Researcher: The target is a toprim domain-containing protein from Sphingomonadales.

Target sequence: MFSPAEGRLGLAEGIESAMSAYALTGIPTWATLGNERFGLVAIPESVSDLHLFVDHDSGGDPAAERGRDSYLREGRLIQVRRPNSRGTDWNDELQSWLRRKACR

Starting antibody Fv: VH: QVQLQQPGAELVKPGASVKLSCKASGYDSIHYQMNWVKQRPGQGLEWIGNIEYDDLQGNYNERFKSKATLTVDTSSSTAYMQLSSLTSDDSAVYYCARGDDFDEDEYYWGQGTLVTVSA VL: EIVMTQAAPSVPVTPGESVSISCRSSKSLLLSPGNHQLYWFLQRPGQSPQLLIYRASNRLSGVPDRFSGSGSGTAFTLRISRVEAEDVGVYYCLQSLSVRRTFGAGTKLELK

A model of the two together, with the target as the first chain:
Amino acid sequence: MFSPAEGRLGLAEGIESAMSAYALTGIPTWATLGNERFGLVAIPESVSDLHLFVDHDSGGDPAAERGRDSYLREGRLIQVRRPNSRGTDWNDELQSWLRRKACR
Amino acid sequence: QVQLQQPGAELVKPGASVKLSCKASGYDSIHYQMNWVKQRPGQGLEWIGNIEYDDLQGNYNERFKSKATLTVDTSSSTAYMQLSSLTSDDSAVYYCARGDDFDEDEYYWGQGTLVTVSA
Amino acid sequence: EIVMTQAAPSVPVTPGESVSISCRSSKSLLLSPGNHQLYWFLQRPGQSPQLLIYRASNRLSGVPDRFSGSGSGTAFTLRISRVEAEDVGVYYCLQSLSVRRTFGAGTKLELK
Repeated sequence: MFSPAEGRLGLAEGIESAMSAYALTGIPTWATLGNERFGLVAIPESVSDLHLFVDHDSGGDPAAERGRDSYLREGRLIQVRRPNSRGTDWNDELQSWLRRKACR
Repeated sequence: QVQLQQPGAELVKPGASVKLSCKASGYDSIHYQMNWVKQRPGQGLEWIGNIEYDDLQGNYNERFKSKATLTVDTSSSTAYMQLSSLTSDDSAVYYCARGDDFDEDEYYWGQGTLVTVSA
Repeated sequence: EIVMTQAAPSVPVTPGESVSISCRSSKSLLLSPGNHQLYWFLQRPGQSPQLLIYRASNRLSGVPDRFSGSGSGTAFTLRISRVEAEDVGVYYCLQSLSVRRTFGAGTKLELK
């Protein structure tokens, strides 16, 4: 799906959040299937740009920290992405985006 | 409507540093990146780097890693680029440009700051 | 680093003619199905660049329909049908597949 040398991959907690992040960004996104699994799910060496799509809440910040620490590798960029509003998830962000797009 | 405000010009001496600003208005999102782009007179566009608002991480073109430092003041919606150890090769127009991974049709440019390095 | 090549530094054109501008990348720009991370910008004389095309083929609202983008993988084309005087300027492609972006060198569209 993505190039091993310049591969861009997203990581989200749940399947619905992963699908929402993919719909919003076009970045292929995997689900960890649990907050605690951020940092544990194996990421292919070919992934050069990793996006951590965490919820904007108290659970998301520790997950982001674990992901940054665990997935750091020479030549890899790690970026944390959060929904705009505190207390929201990526499904909320997608719904907000769809409403804005419908008004255009 | 998104607008990016940059000062028009900066006159600086060789060996000095300069800090260029780019004030954003009309934003309601934290998902964008602020890109910085160099253009020497009569030359093409050269990507310097960017910084993302939501995790404040700077990403740099290797050729500019020791020349440029990117920061953001989120409270004032202002992005900054500091250029150090200026030489005549640094004389150029420097643009800020806002990109957004979510709304890729929202890509906006400032008017550019002309930096002149003169003894 | 992904290298972007615009082989033609300039293209002379007569108003009303059609022109194509090429851009090639050193690696595929495909991010996901139907999504190539390639932008086209126009910089008119004395102005900042402005976005024309995103995702290789999506025309920005307000951009005339005589502009169209096409291509896939590593080869991309911007086509301008019925060129007008206001279309004069330098056209740049930009890849955003990598977080570290790169521009092509630009292709100047000039009136004959």

Modeller: Every structure and binding outcome here is a prediction, with no measurement behind it.

Researcher: With each chain numbered sequentially, antibody residues prefixed H: or L: and target residues unprefixed, what does H:isoleucine 30 to glycine do?

Modeller: Computed binding goes down. H:Ile30 rests against Asn84 and hydrogen-bonds to it through the backbone. The candidate has no reliable pose, but glycine presumably gives up the side-chain packing.

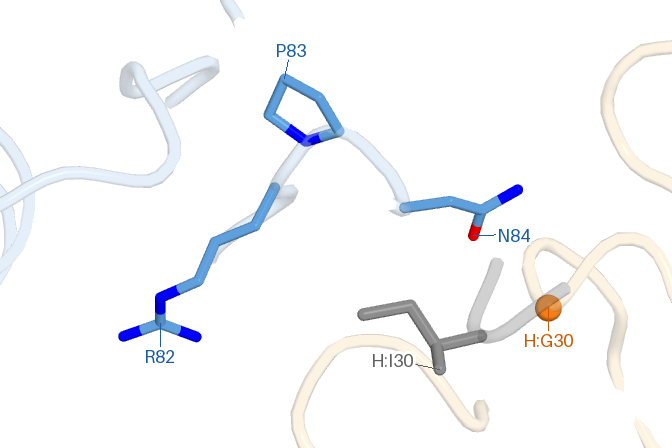
H:isoleucine 30 to glycine, with the old side chain gray, the new residue orange and target Arg82, Pro83 and Asn84 blue. Here and below, any dashes link polar atoms that lie close in one sampled model; the text counts only contacts that most of the models share.

Researcher: What about L:leucine 31 to valine with L:valine 99 to aspartate?

Modeller: The pair is predicted to weaken binding greatly. L:Leu31 lies against Arg8 and Gly26 to Pro28, while L:Val99 touches Asp49, Leu77 and Gln79. The new placement is uncertain; valine may reach too little, or aspartate may repel Asp49.

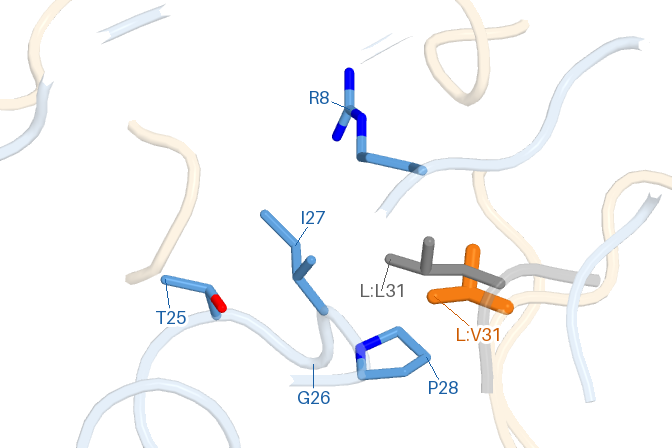
L:leucine 31 to valine, overlaid on the parent pose near target Arg8, Ile27 and Pro28.

Researcher: And H:aspartate 103 to tryptophan with H:aspartate 105 to glutamine?

Modeller: This scores far below the parent sequence. H:Asp103 hydrogen-bonds to Trp97 and forms a salt bridge with Arg100, and H:Asp105 pairs with Arg104. No dependable pose emerges, but removing acids from this basic patch is probably costly.

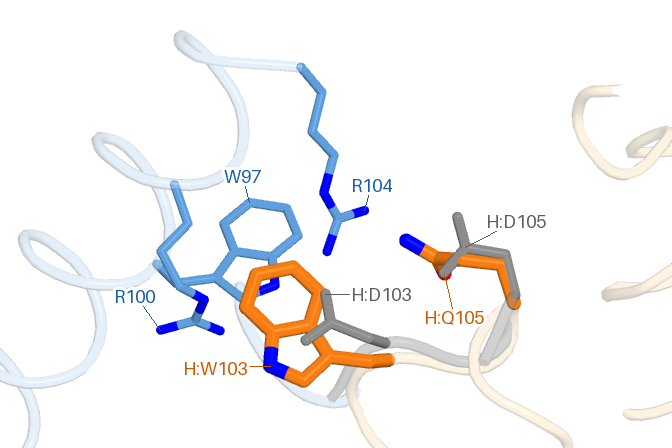
H:aspartate 103 to tryptophan and H:aspartate 105 to glutamine, overlaid near target Trp97, Arg100 and Arg104.

Researcher: How does H:aspartate 103 to serine fare alone?

Modeller: Computed binding goes down sharply, leaving the pose unresolved. This isolates the position: short, neutral serine apparently cannot replace a carboxylate beside Trp97 and Arg100.

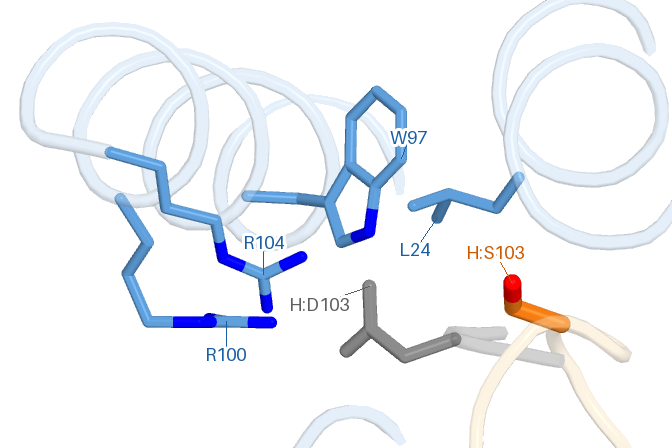
H:aspartate 103 to serine, overlaid near target Trp97 and Arg100.

Researcher: What of H:glutamate 106 to tyrosine with L:serine 32 to isoleucine?

Modeller: Predicted binding is much weaker. H:Glu106 pairs with Arg104, while L:Ser32 sits against Tyr22 and Pro28 and hydrogen-bonds to the Gly26 backbone. Lost charge or a bulky replacement for serine could be responsible, though no trustworthy structure tells us which.

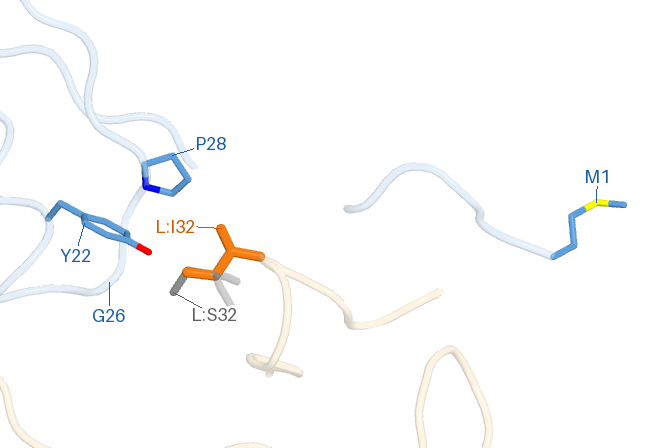
L:serine 32 to isoleucine beside target Tyr22, Gly26 and Pro28.

Researcher: And H:phenylalanine 102 to proline with L:leucine 97 to isoleucine?

Modeller: The candidate scores far below the parent sequence and has no settled pose. H:Phe102 nestles against Leu24, Thr25 and Trp90, with a backbone hydrogen bond to Trp97; the L:Leu97 backbone bonds to Arg8. Proline removes the aromatic ring, and either substitution could distort its loop.

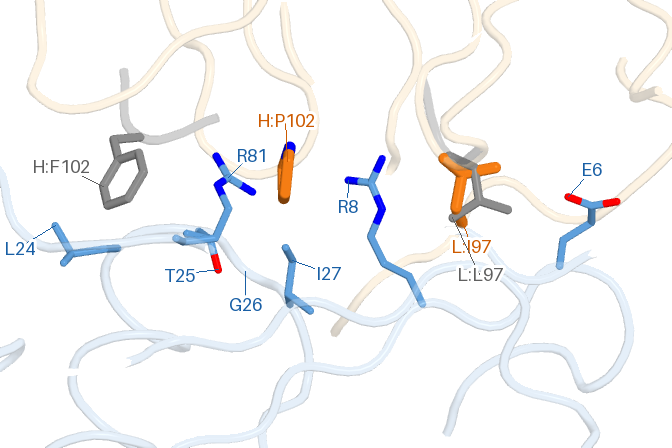
H:phenylalanine 102 to proline and L:leucine 97 to isoleucine, overlaid near target Arg8, Leu24 and Thr25.

Researcher: What does L:serine 98 to asparagine do?

Modeller: It is predicted to weaken binding. Serine grazes Arg8 and Asp49, whereas asparagine holds no lasting contact. H:Glu52 also leaves Gln79 and L:Arg100 leaves Leu77, suggesting a shift in the surrounding interface.

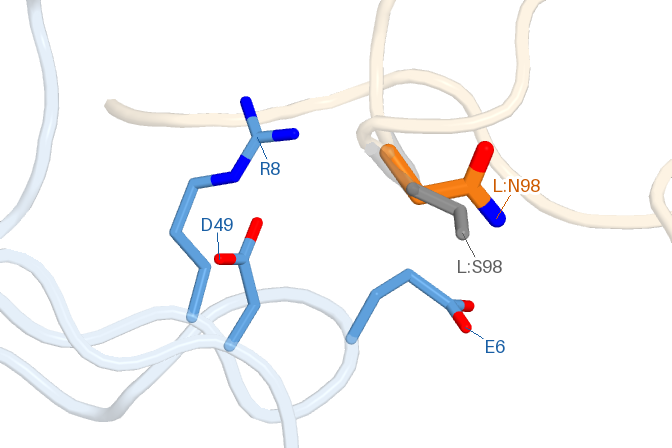
L:serine 98 to asparagine near target Glu6, Arg8 and Asp49.

Researcher: How about H:aspartate 103 to asparagine with L:lysine 27 to arginine?

Modeller: Computed binding goes far down, and the new contacts are uncertain. The original residues form salt bridges with Arg100 and Glu6, respectively. Arginine keeps its charge while asparagine is neutral, so I suspect H:103, although the pairing prevents a firm attribution.

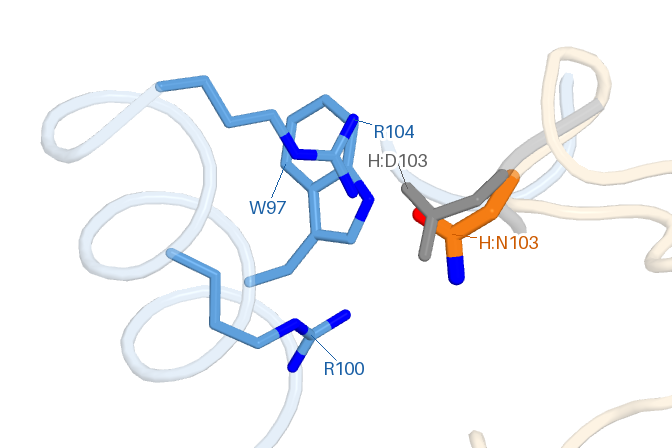
H:aspartate 103 to asparagine, overlaid near target Trp97, Arg100 and Arg104.

Researcher: And L:leucine 97 to tyrosine?

Modeller: That is predicted to weaken binding severely. Leucine's contact is a backbone hydrogen bond to Arg8, which alone does not explain the loss. The candidate cannot be placed reliably; perhaps the ring is too bulky here.

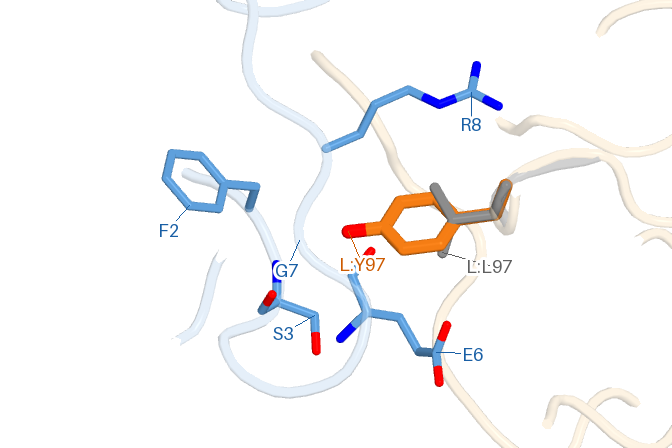
L:leucine 97 to tyrosine, overlaid near target Glu6, Gly7 and Arg8.

Researcher: What happens with H:phenylalanine 102 to leucine and L:proline 33 to leucine?

Modeller: The pair scores below the parent sequence. H:Leu102 keeps the backbone bond to Trp97 and touches Glu93, but loses Leu24, Thr25 and Trp90. L:Leu33 loses proline's faint contact with Met1 and Tyr22, and nearby light-chain contacts with Ile27 and Arg8 loosen. Reduced packing plausibly contributes.

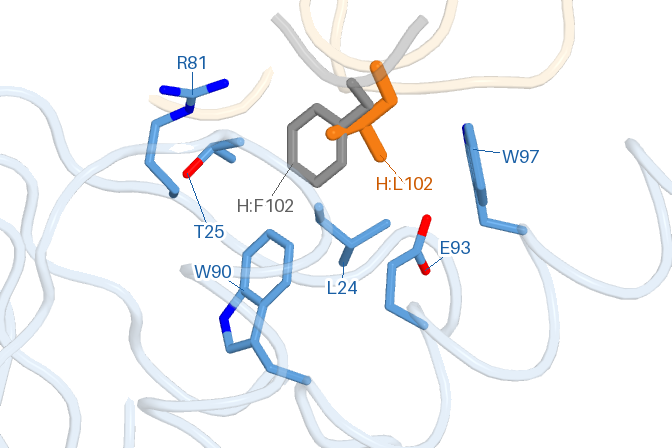
H:phenylalanine 102 to leucine among target Leu24, Trp90, Glu93 and Trp97.

Researcher: And H:isoleucine 30 to leucine with L:arginine 55 to leucine?

Modeller: Computed binding goes down. H:Leu30 preserves the Asn84 contacts, while L:Leu55 loses only a glancing touch on Thr25. The contacts offer little explanation.

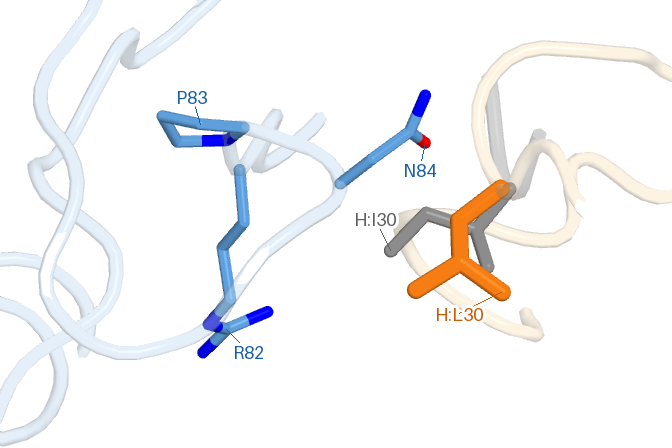
H:isoleucine 30 to leucine beside target Arg82, Pro83 and Asn84.

Researcher: What about H:aspartate 101 to glutamate with L:valine 99 to alanine?

Modeller: Predicted binding is about level, so the parent sequence stays. Glutamate maintains the salt bridge to Arg81, while alanine only brushes Asp49 and Leu77, where valine packed. The H:Asp103 bridge to Arg100 also disappears without evident net cost.

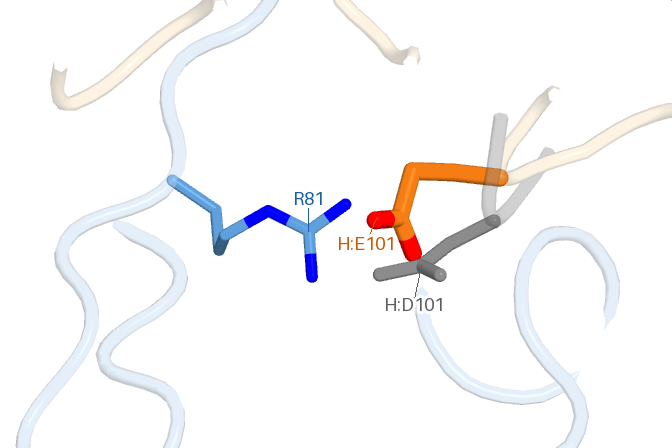
H:aspartate 101 to glutamate beside target Arg81.

Researcher: And H:phenylalanine 102 to leucine with L:glutamine 37 to leucine?

Modeller: This scores far below the parent sequence, without a credible pose. The ring against Leu24, Thr25 and Trp90 is gone again. L:Gln37 has no stable target contact, so any additional harm from replacing it may be indirect.

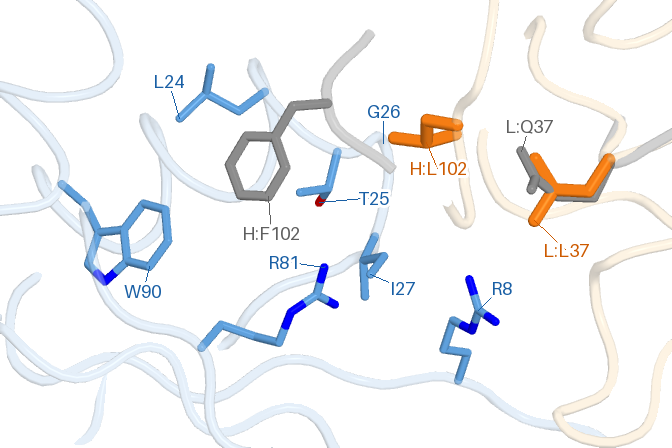
H:phenylalanine 102 to leucine and L:glutamine 37 to leucine, overlaid near target Leu24, Thr25 and Trp90.

Researcher: How does H:aspartate 103 to glutamate do with L:arginine 55 to leucine?

Modeller: Computed binding goes down steeply, and the geometry is unclear. Glutamate keeps the charge, so its extra length may fit poorly beside Trp97 and Arg100. Replacing L:Arg55, which skims Thr25, may also contribute.

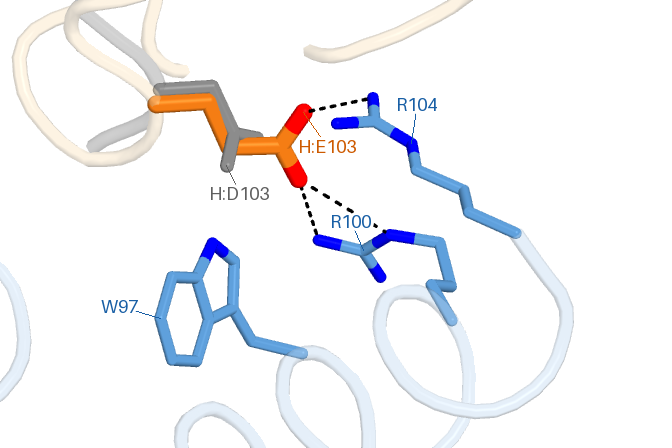
H:aspartate 103 to glutamate near target Trp97, Arg100 and Arg104.

Researcher: What of H:aspartate 55 to serine with H:phenylalanine 102 to tryptophan?

Modeller: Together they are predicted to weaken binding. Tryptophan keeps phenylalanine's contacts and adds packing against Glu93 and Trp97. Serine, however, loses the salt bridge to Arg68 and the hydrogen bond to the Val80 backbone, which may outweigh any benefit from the larger ring.

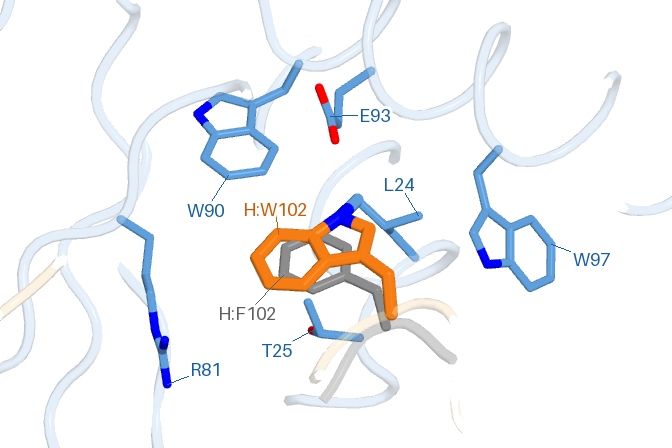
H:phenylalanine 102 to tryptophan among target Leu24, Trp90, Glu93 and Trp97.

Researcher: And H:serine 29 to aspartate?

Modeller: Computed binding goes up, and this becomes the parent sequence. Both residues merely graze Asn84. Elsewhere, H:Phe102 gains packing against Glu93 and Trp97, while the H:Glu52 hydrogen bond to Gln79 and the H:Asp103 bridge to Arg100 drop out. The local contacts do not explain the gain, which may be indirect.

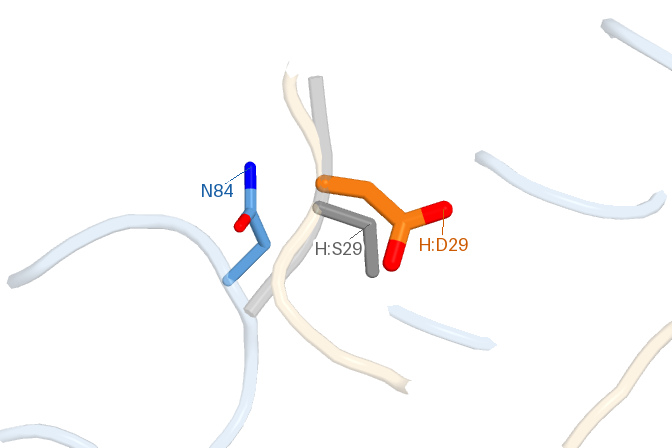
H:serine 29 to aspartate beside target Asn84.

Researcher: What about H:glutamate 52 to tyrosine with H:phenylalanine 102 to tyrosine?

Modeller: The candidate scores above the parent sequence, and both substitutions carry forward. H:Tyr52 covers Arg81 as well as Gln79. H:Tyr102 retains the aromatic packing and adds a hydrogen bond to Glu93, probably through its hydroxyl. H:Asp55 and H:Asn59 also gain hydrogen bonds to Gln79. Neither tyrosine can be credited alone.

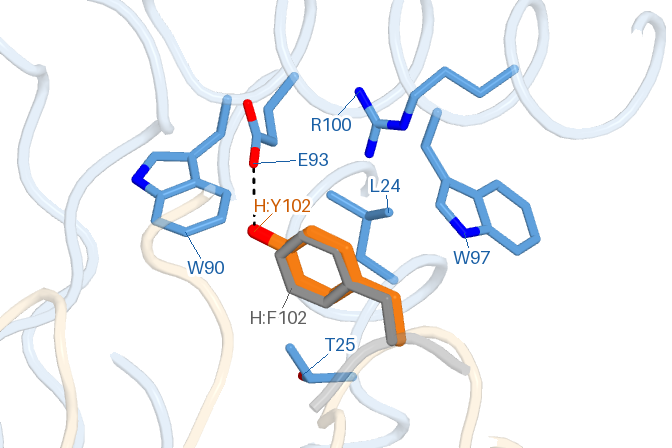
H:phenylalanine 102 to tyrosine among target Leu24, Trp90, Glu93 and Trp97.

Researcher: And H:glycine 99 to arginine with L:leucine 97 to glutamate?

Modeller: The pair is predicted to strengthen binding and is kept. H:99 makes no persistent target contact before or after, L:Glu97 retains the backbone bond to Arg8, and H:Asn59 now touches Leu77. An acid near Arg8 or a steadier heavy-chain loop might help, but the contacts leave the cause open.

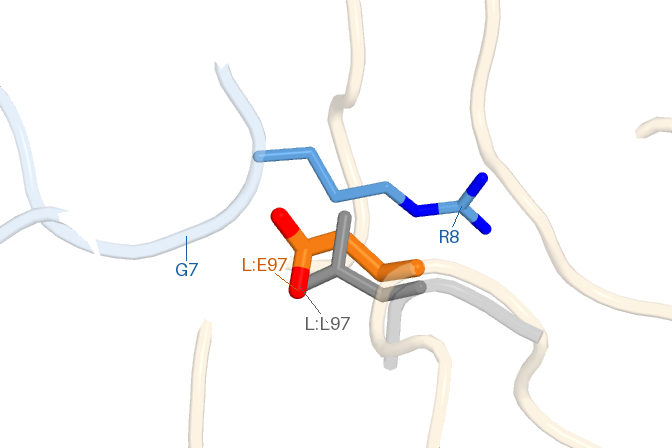
L:leucine 97 to glutamate beside target Gly7 and Arg8.

Researcher: Which design comes out best overall?

Modeller: That candidate, which combines H:Asp29, H:Tyr52, H:Arg99, H:Tyr102 and L:Glu97. Its computed binding is far above the start, and its interface is confidently predicted.

Its sequence: VH: QVQLQQPGAELVKPGASVKLSCKASGYDDIHYQMNWVKQRPGQGLEWIGNIYYDDLQGNYNERFKSKATLTVDTSSSTAYMQLSSLTSDDSAVYYCARRDDYDEDEYYWGQGTLVTVSA VL: EIVMTQAAPSVPVTPGESVSISCRSSKSLLLSPGNHQLYWFLQRPGQSPQLLIYRASNRLSGVPDRFSGSGSGTAFTLRISRVEAEDVGVYYCLQSESVRRTFGAGTKLELK

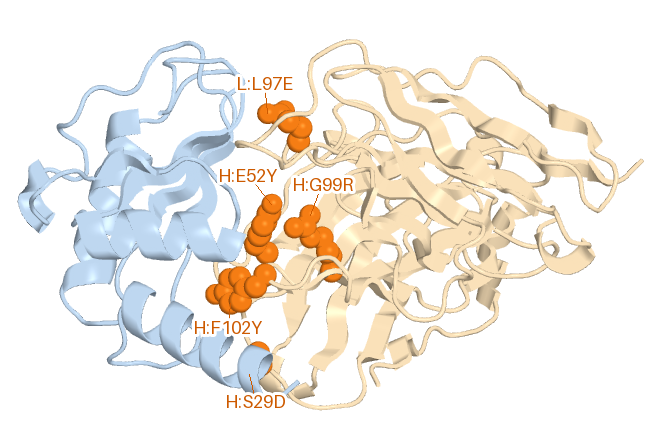
The final complex, with the target pale blue, the binder pale orange and side chains differing from the start as orange spheres.

Researcher: What does this target want from a binder?

Modeller: The predictions favor acids facing its basic residues: H:Asp54 and an acid at H:101 by Arg81, H:Asp55 by Arg68, and especially H:Asp103, which bonds to Trp97 and, in the final model, pairs with Lys101. They favor an aromatic ring at H:102 against Leu24, Thr25, Trp90 and Trp97, with tyrosine also bonding to Glu93, together with H:Tyr52 over Gln79 and Arg81. Near Asn84, they prefer H:Asp29 and the hydrophobic H:Ile30.

On the light chain, the favored design keeps positive L:Lys27 by Glu6, hydrophobic L:Leu31 and small, polar L:Ser32 around Pro28, and backbone hydrogen bonds to Arg8 and Asp49. L:Glu97 and H:Arg99 are supported only as a pair.

Single substitutions argue against glycine at H:30, serine at H:103, tyrosine at L:97 and asparagine at L:98. Paired ones suggest, less certainly, avoiding other replacements of H:Asp103, nonaromatic residues at H:102 and loss of the acid at H:55.